The target is the ribosomal silencing factor RsfS from Pseudomonadota: MTSEQLKDFVVKLLDEKKATNIHVIDVRGKSALTDFMVIASGTSSRQVSSLAEILQTSLHKEKIRALSLEGRSEGEWVLMDLNDVIVHLFKPEIRDHYNLETLWAEGEKSISAQRGLPSTLTP

The starting binder is a nanobody: QVQLQESGGGLVQAGGSLRLSCVASGRNLSSDVMVWFRQAPGKERKFVAAIWDELIAYAESVKGRFTISRDNAKNTVHLQMNSLKPEDTAVYYCHSMDVRAPRDYWGKGTQVTVSS

At the starting site, the binder's CDR3 lies across the target's strand residues Trp77, Leu79 and Ile86, with salt bridges to Glu70 and Asp81. CDR2 meets the target's loop around Leu33 and its helix carrying Leu103 and Trp104. Numbering is sequential along each chain, with no antibody scheme. All structures and outcomes here come from prediction, and nothing has been measured.

Each trial modifies the reference, meaning the best design so far. Changed residues always belong to the binder.

Trial 1 changes Val99 to Leu in CDR3, and the prediction makes the binder worse at holding the target. Valine rests against the target's Met37. With leucine there is no reliable pose, so the contacts offer no explanation.

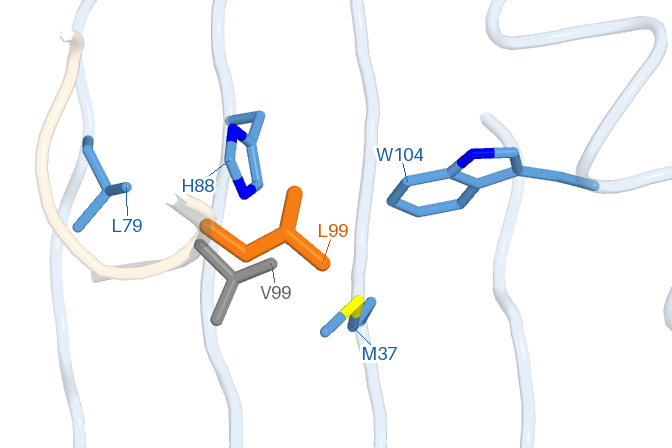
Val99 to Leu, with the old side chain gray, the new one orange, and the target's Met37, Leu79, His88 and Trp104 blue. Only one of the repeated predictions is pictured each time, with dashes for its possible hydrogen bonds; only those that persist from model to model count as bonds in the text.

Trial 2 combines Trp52 to Leu in CDR2 with Met97 to Leu in CDR3. Predicted binding holds steady. Position 52 gives up the target's Val27, Ser31 and Leu33 but keeps Trp104, while position 97 still touches Trp77 and Leu100. New contacts from the binder's Glu54 to the target's Lys30 may offset the losses. The reference stays.

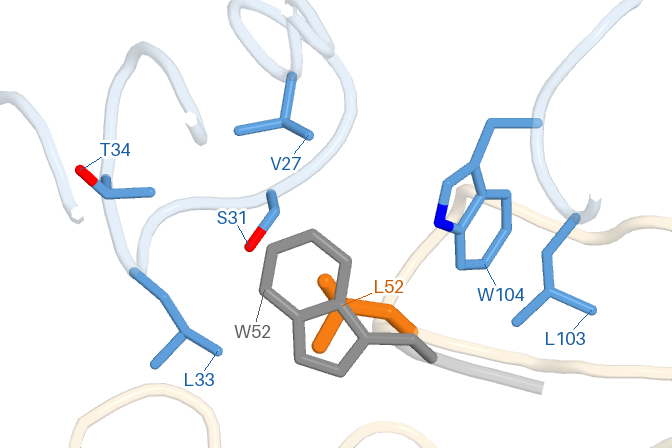
Trp52 to Leu near the target's Val27, Ser31, Leu33 and Trp104.

In trial 3, the binder carrying Arg100 to Asn in CDR3 shows a large predicted loss of affinity. Arginine forms a salt bridge with the target's Asp81, hydrogen bonds to the Leu33 backbone and lies against Ile86. Short, neutral asparagine probably cannot cover those roles, and the model finds no dependable pose.

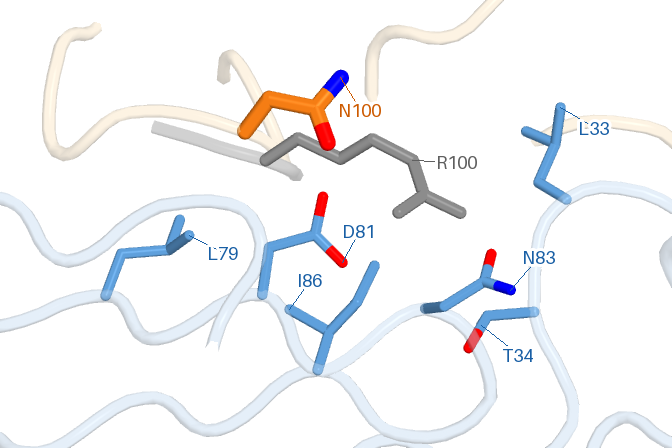
Arg100 to Asn near the target's Leu33, Asp81 and Ile86.

Once trial 4 changes Asp98 to Val in CDR3, the modelled interaction strengthens. Aspartate only grazes the target's Trp77, Leu79 and His88, and valine makes no lasting contact. Elsewhere, the binder's Glu54 picks up the target's Lys30, while its Val33 and Trp52 lose contacts with the helix. Removing a charge beside a largely hydrophobic surface may help, though the contacts do not settle it. This becomes the reference.

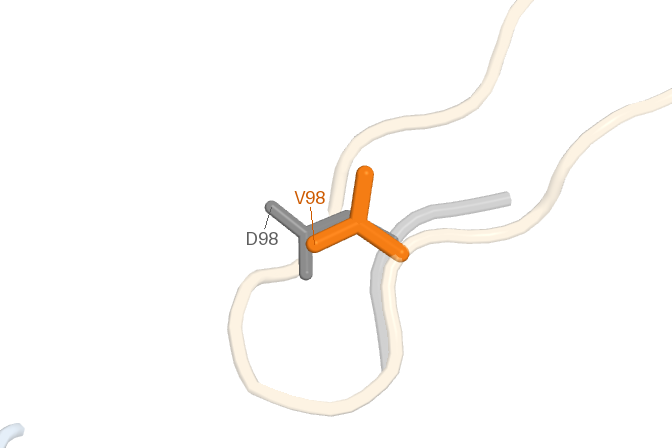
Asp98 to Val, with no target residue close enough to draw.

After Val99 to Ile in trial 5, predicted binding is on par with the reference. Valine now only brushes the target's Leu33 and Ile86 and nearby residues, whereas isoleucine packs against both. The binder's Glu54 loses its packing on the target's Lys30, perhaps cancelling the benefit. Valine stays.

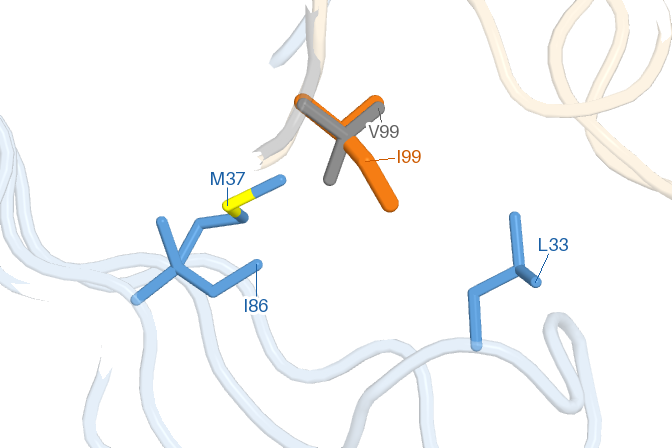
Val99 to Ile near the target's Leu33, Met37 and Ile86.

Trial 6 changes Leu55 to Arg in CDR2, leaving the binder worse at holding the target in the model. Leucine lies against the target's Lys30, while arginine reaches Val27 and the Asp26 backbone instead. The binder's Glu54 also loses its backbone hydrogen bond to that lysine. A positive charge may be unwelcome so near it, and the change is dropped.

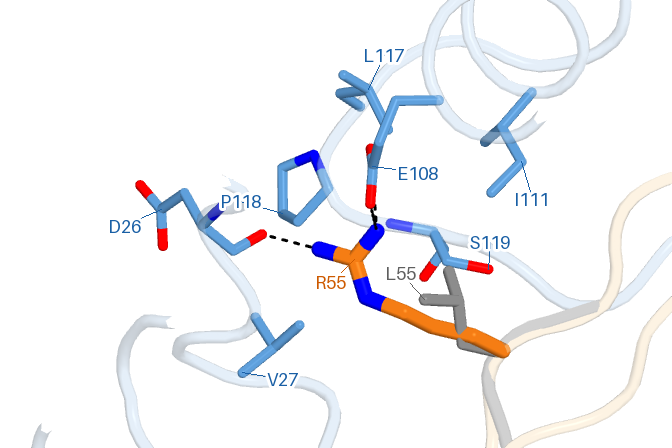
Leu55 to Arg near the target's Asp26 and Val27, with the old binder overlaid on the new pose.

Trial 7 returns to Val99 to Leu, now with Val98 present, and the predicted verdict is improved binding. Leucine settles against the target's Leu33 and Ile86, which valine hardly reaches, and the binder's Asp53 also gains Leu33. Isoleucine reached the same pair without benefit, so side-chain shape probably matters. So does context, since this same change hurt in trial 1. Leu99 joins the reference.

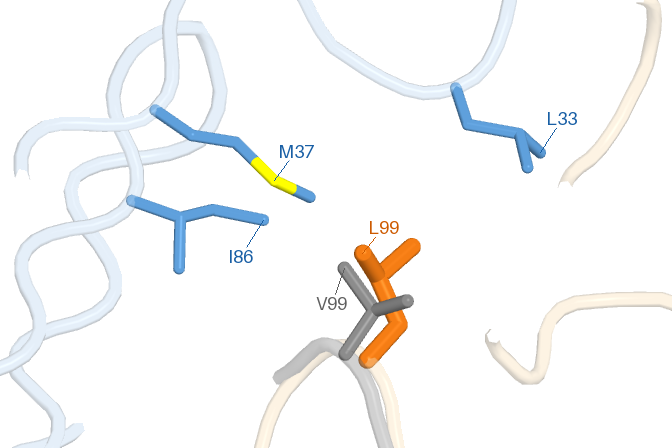
Val99 to Leu near the target's Leu33, Met37 and Ile86.

In trial 8, the binder carrying Val33 to Ile in CDR1 and Ala57 to Asn in CDR2 gains predicted affinity. Position 33 keeps the target's Trp104 and loses Leu103, which the binder's Val35 picks up. Position 57 trades contact with the target's Glu106 for packing on Trp104 and a hydrogen bond to the Leu103 backbone. An amide suits exposed backbone at a helix end, but neither change is tested alone. Both are kept.

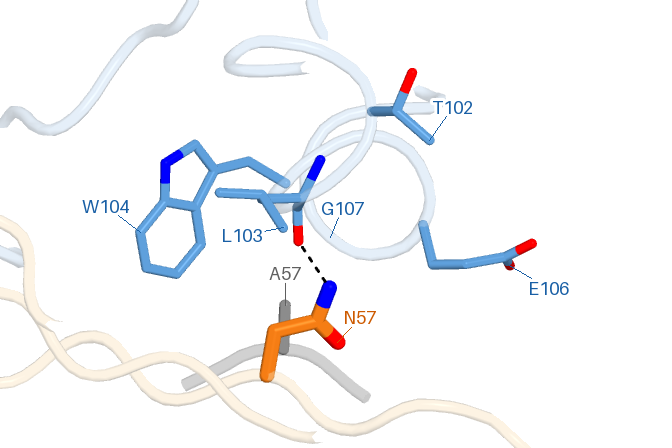
Ala57 to Asn near the target's Leu103, Trp104 and Glu106.

Trial 9 introduces Ser31 to Asp in CDR1, along with Trp52 to Leu, Leu55 to Pro and Met97 to Leu. The computed interaction strengthens and the pose shifts. Asp31 loosens from the target's Leu33, Leu52 keeps only Leu33 from tryptophan's broad patch, and Pro55 lets go of the target. Leu97 leaves the target's Trp77 but retains Tyr98 and Leu100.

The gains lie elsewhere. The binder's Ile56 meets the target's Trp104, Asn57 bonds to the Ala105 backbone, and framework Phe47 reaches Lys109. A slimmer CDR2 may allow this seating, although no single change can take the credit. All four carry forward.

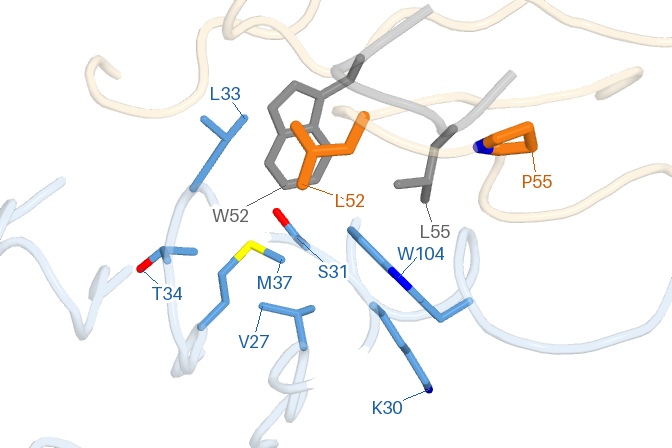
Trp52 to Leu and Leu55 to Pro near the target's Val27, Lys30, Leu33 and Trp104.

With Leu99 to Phe in trial 10, predicted binding is worse than that of the reference. The ring keeps the target's Leu33 and Ile86 and adds Thr34, but the binder's Phe47 loses the target's Lys109. The extra bulk may nudge the binder out of position, and leucine stays.

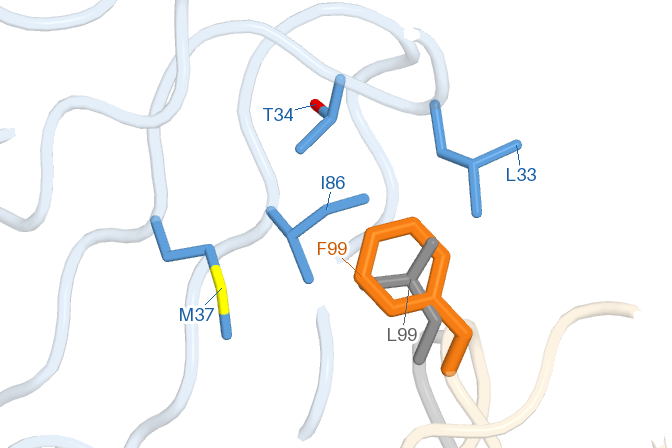
Leu99 to Phe near the target's Leu33, Thr34 and Ile86.

Trial 11 pairs Leu52 to Trp with Leu99 to Ile, and the prediction makes the binder much worse at holding the target. Tryptophan exchanges the target's Leu33 for Val27, Met37 and Trp104, while isoleucine keeps Leu33 but loses Ile86. Either change could be responsible, and neither is kept.

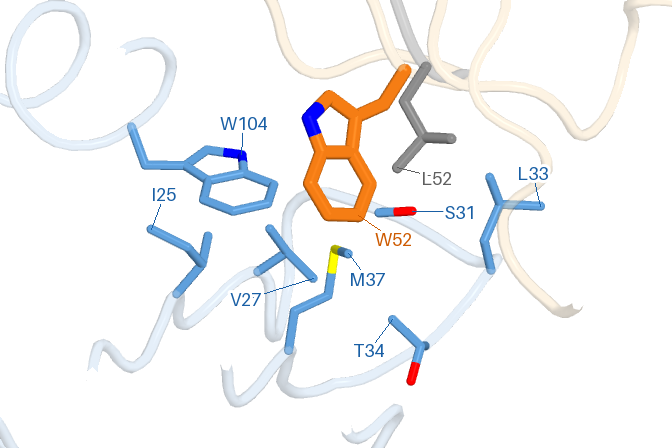
Leu52 to Trp near the target's Val27, Leu33, Met37 and Trp104.

Trial 12 changes Pro102 to Trp in CDR3. Predicted binding worsens sharply. Proline sits on the target's Glu70, Trp77 and Leu79. Tryptophan adds Gly71 and hydrogen bonds to Glu70 and the Trp77 backbone, but loses Leu79. Farther away, the binder's Asp53 loses its hydrogen bond to the target's Ser31. Compact, rigid proline probably fits the strands better and steadies the loop, and it remains.

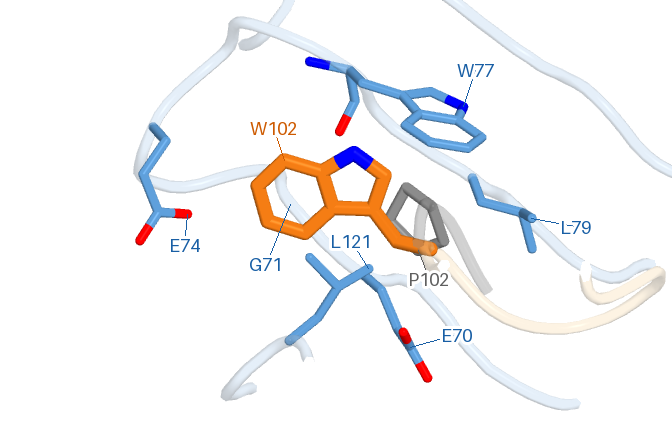
Pro102 to Trp near the target's Glu70, Gly71, Trp77 and Leu79.

In trial 13, the binder carrying Ile56 to Gly in CDR2 shows a large loss of computed affinity. Isoleucine packs against the target's Trp104, and glycine has no side chain to replace it. The pose shifts, and the binder's Asn57 loses its bond to the target's Ala105 backbone. Lost packing and a floppier loop could both contribute, so isoleucine stays.

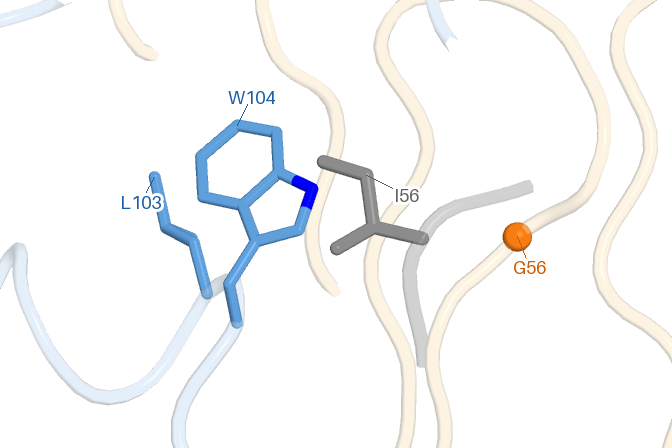
Ile56 to Gly near the target's Leu103 and Trp104.

Trial 14 brings together Asp31 to Ala, Leu52 to Phe, Leu97 to Tyr and, in CDR3, Asp104 to Leu. The modelled interaction weakens greatly. In a shifted pose, positions 31 and 52 lose touch with the target's Leu33, while Tyr97 adds Leu103. Leu104 gains the target's Trp77 but cannot make aspartate's hydrogen bond to Tyr98. The blame cannot be divided, and the set is discarded.

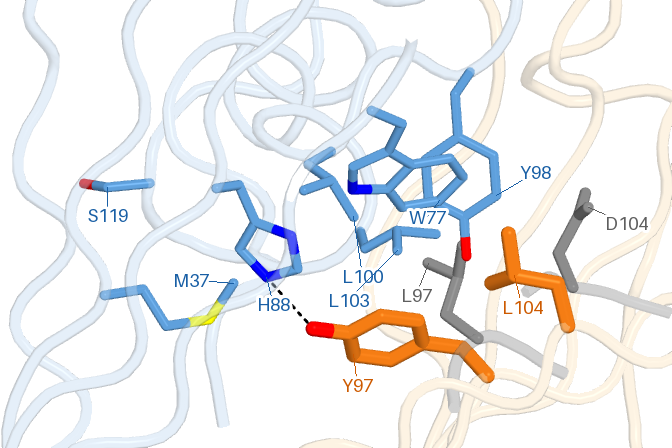
Leu97 to Tyr and Asp104 to Leu near the target's Trp77, Tyr98, Leu100 and Leu103.

After Leu99 to Ile and Asp104 to Pro in trial 15, predicted binding falls far below that of the reference. The original residues hold the target's Leu33, Ile86 and Tyr98, but the variant has no trustworthy pose. Proline cannot replace the side-chain hydrogen bond and may distort the loop, though its effect is not isolated. The reference stands.

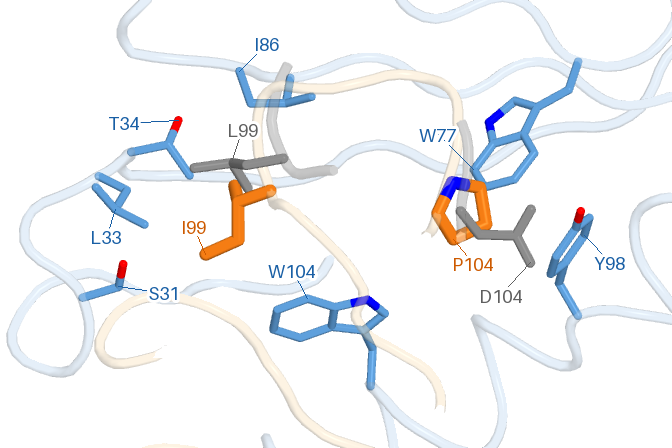
Leu99 to Ile and Asp104 to Pro near the target's Leu33, Ile86 and Tyr98.

Trial 16 combines Glu54 to Leu, Asn57 to Gly, Leu97 to Met and Leu99 to Ile. According to the prediction, the binder holds the target far less well. The pose shifts, with Leu54 engaging the target's Lys30 and Met97 trading Tyr98 for Trp77 and Trp104. Gly57 forfeits the hydrogen bonds to the target's Leu103 and Ala105, and Ile99 misses Ile86. The new contacts apparently cannot repay those losses, and nothing is kept.

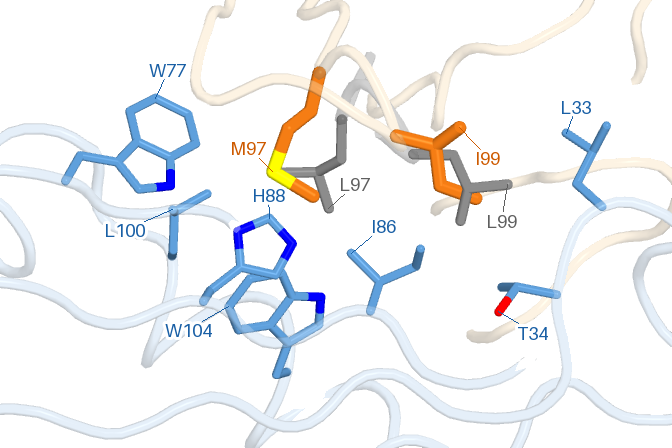
Leu97 to Met and Leu99 to Ile near the target's Leu33, Trp77, Ile86 and Leu100.

Trial 17 changes only Asp104 to Tyr, and predicted binding is much worse. Tyrosine packs on the target's Trp77 and Tyr98 but loses aspartate's hydrogen bond to Tyr98, even though the binder's His95 forms one instead. The binder's Phe47 also leaves the target's Lys109. Together with the leucine and proline variants, this suggests a preference for a small hydrogen bond acceptor. Aspartate stays.

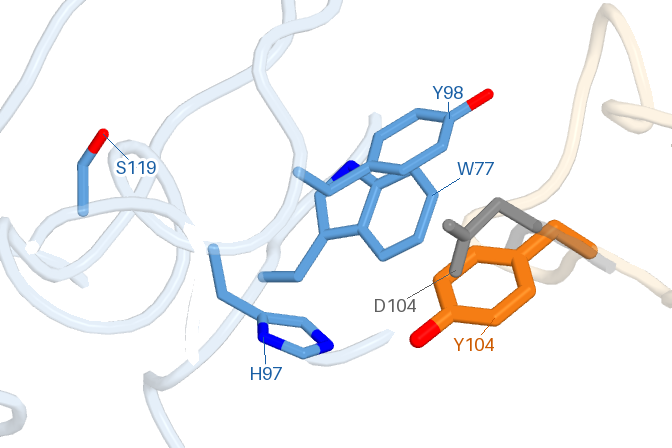
Asp104 to Tyr near the target's Trp77 and Tyr98.

In trial 18, the binder carrying Asn57 to Tyr, Arg100 to Ala, Ala101 to Tyr and Arg103 to Asn shows a steep drop in predicted affinity. It docks differently, with Tyr57 leaving the target's helix for Gly71 and Trp77, and the three altered CDR3 residues only skimming the surface. The salt bridges to the target's Asp81 and Glu70 both vanish, plausibly removing what orients the loop. The set is dropped.

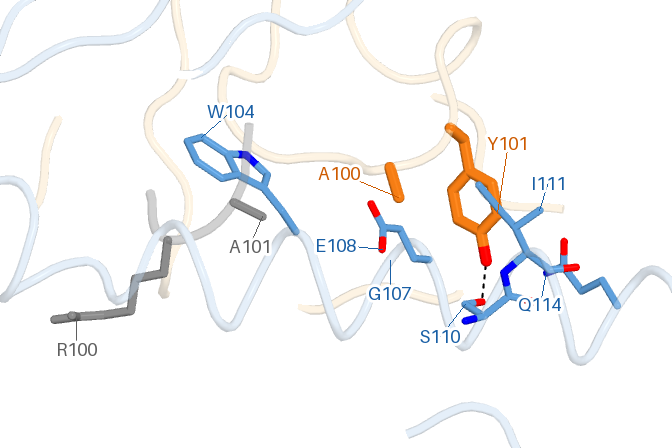
Arg100 to Ala and Ala101 to Tyr near the target's Gly107, Glu108 and Ser110, with the old binder overlaid on the new pose.

Once trial 19 changes Leu29 to Phe in CDR1, the modelled interaction is essentially unaltered. Neither side chain makes lasting contact with the target, which probably explains the indifference. Leucine is retained.

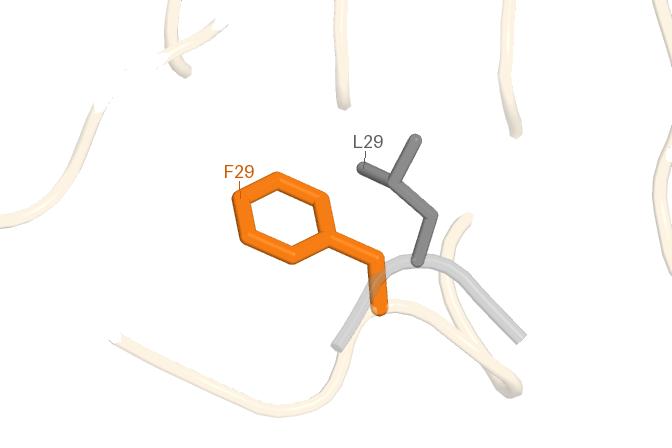
Leu29 to Phe, with no target residue near enough to draw.

The best design is the one from trial 9, with a confidently modelled interface and far better predicted binding than the start: QVQLQESGGGLVQAGGSLRLSCVASGRNLSDDIMVWFRQAPGKERKFVAAILDEPINYAESVKGRFTISRDNAKNTVHLQMNSLKPEDTAVYYCHSLVLRAPRDYWGKGTQVTVSS

It carries Ser31 to Asp, Val33 to Ile, Trp52 to Leu, Leu55 to Pro, Ala57 to Asn, Met97 to Leu, Asp98 to Val and Val99 to Leu.

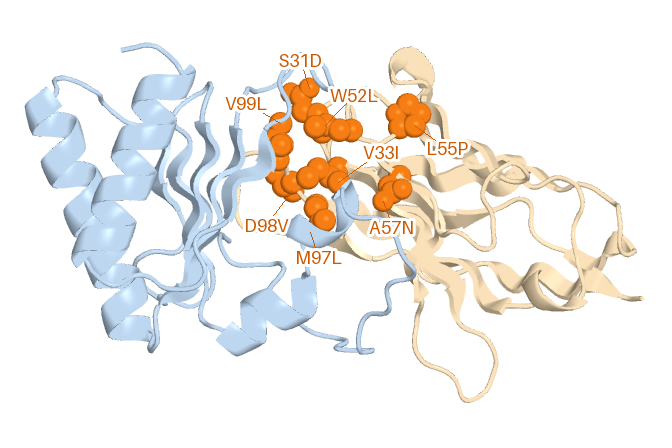
The whole final complex, with the target pale blue, the binder pale orange, and side chains that differ from the start as orange spheres.

For this target, the predictions favor a CDR3 that mixes moderately sized hydrophobic residues with well-placed charges. Leu99 covers the target's Leu33 and Ile86, Leu97 meets Tyr98 and Leu100, and Pro102 sits on Trp77 and Leu79. The binder's Arg100 and Arg103 pair with the target's Asp81 and Glu70, with the more direct evidence for Arg100. A small acceptor at binder position 104 serves the target's Tyr98, and valine is preferred to aspartate at binder position 98.

In CDR2, they favor aliphatic Leu52 and Ile56 against the target's Leu33 and Trp104, with polar Asp53 and Asn57 bonding to the target's Ser31 loop and helix backbone. The binder's framework, including Phe37, Arg45 and Phe47, completes the interface along the target's Lys109 to Ile111.

They disfavor large aromatics at binder positions 99, 102 and 104, glycine at 56, arginine at 55, and the loss of Arg100. Extra local contacts often accompany weaker predicted binding here, so judge each change by what happens across the whole interface.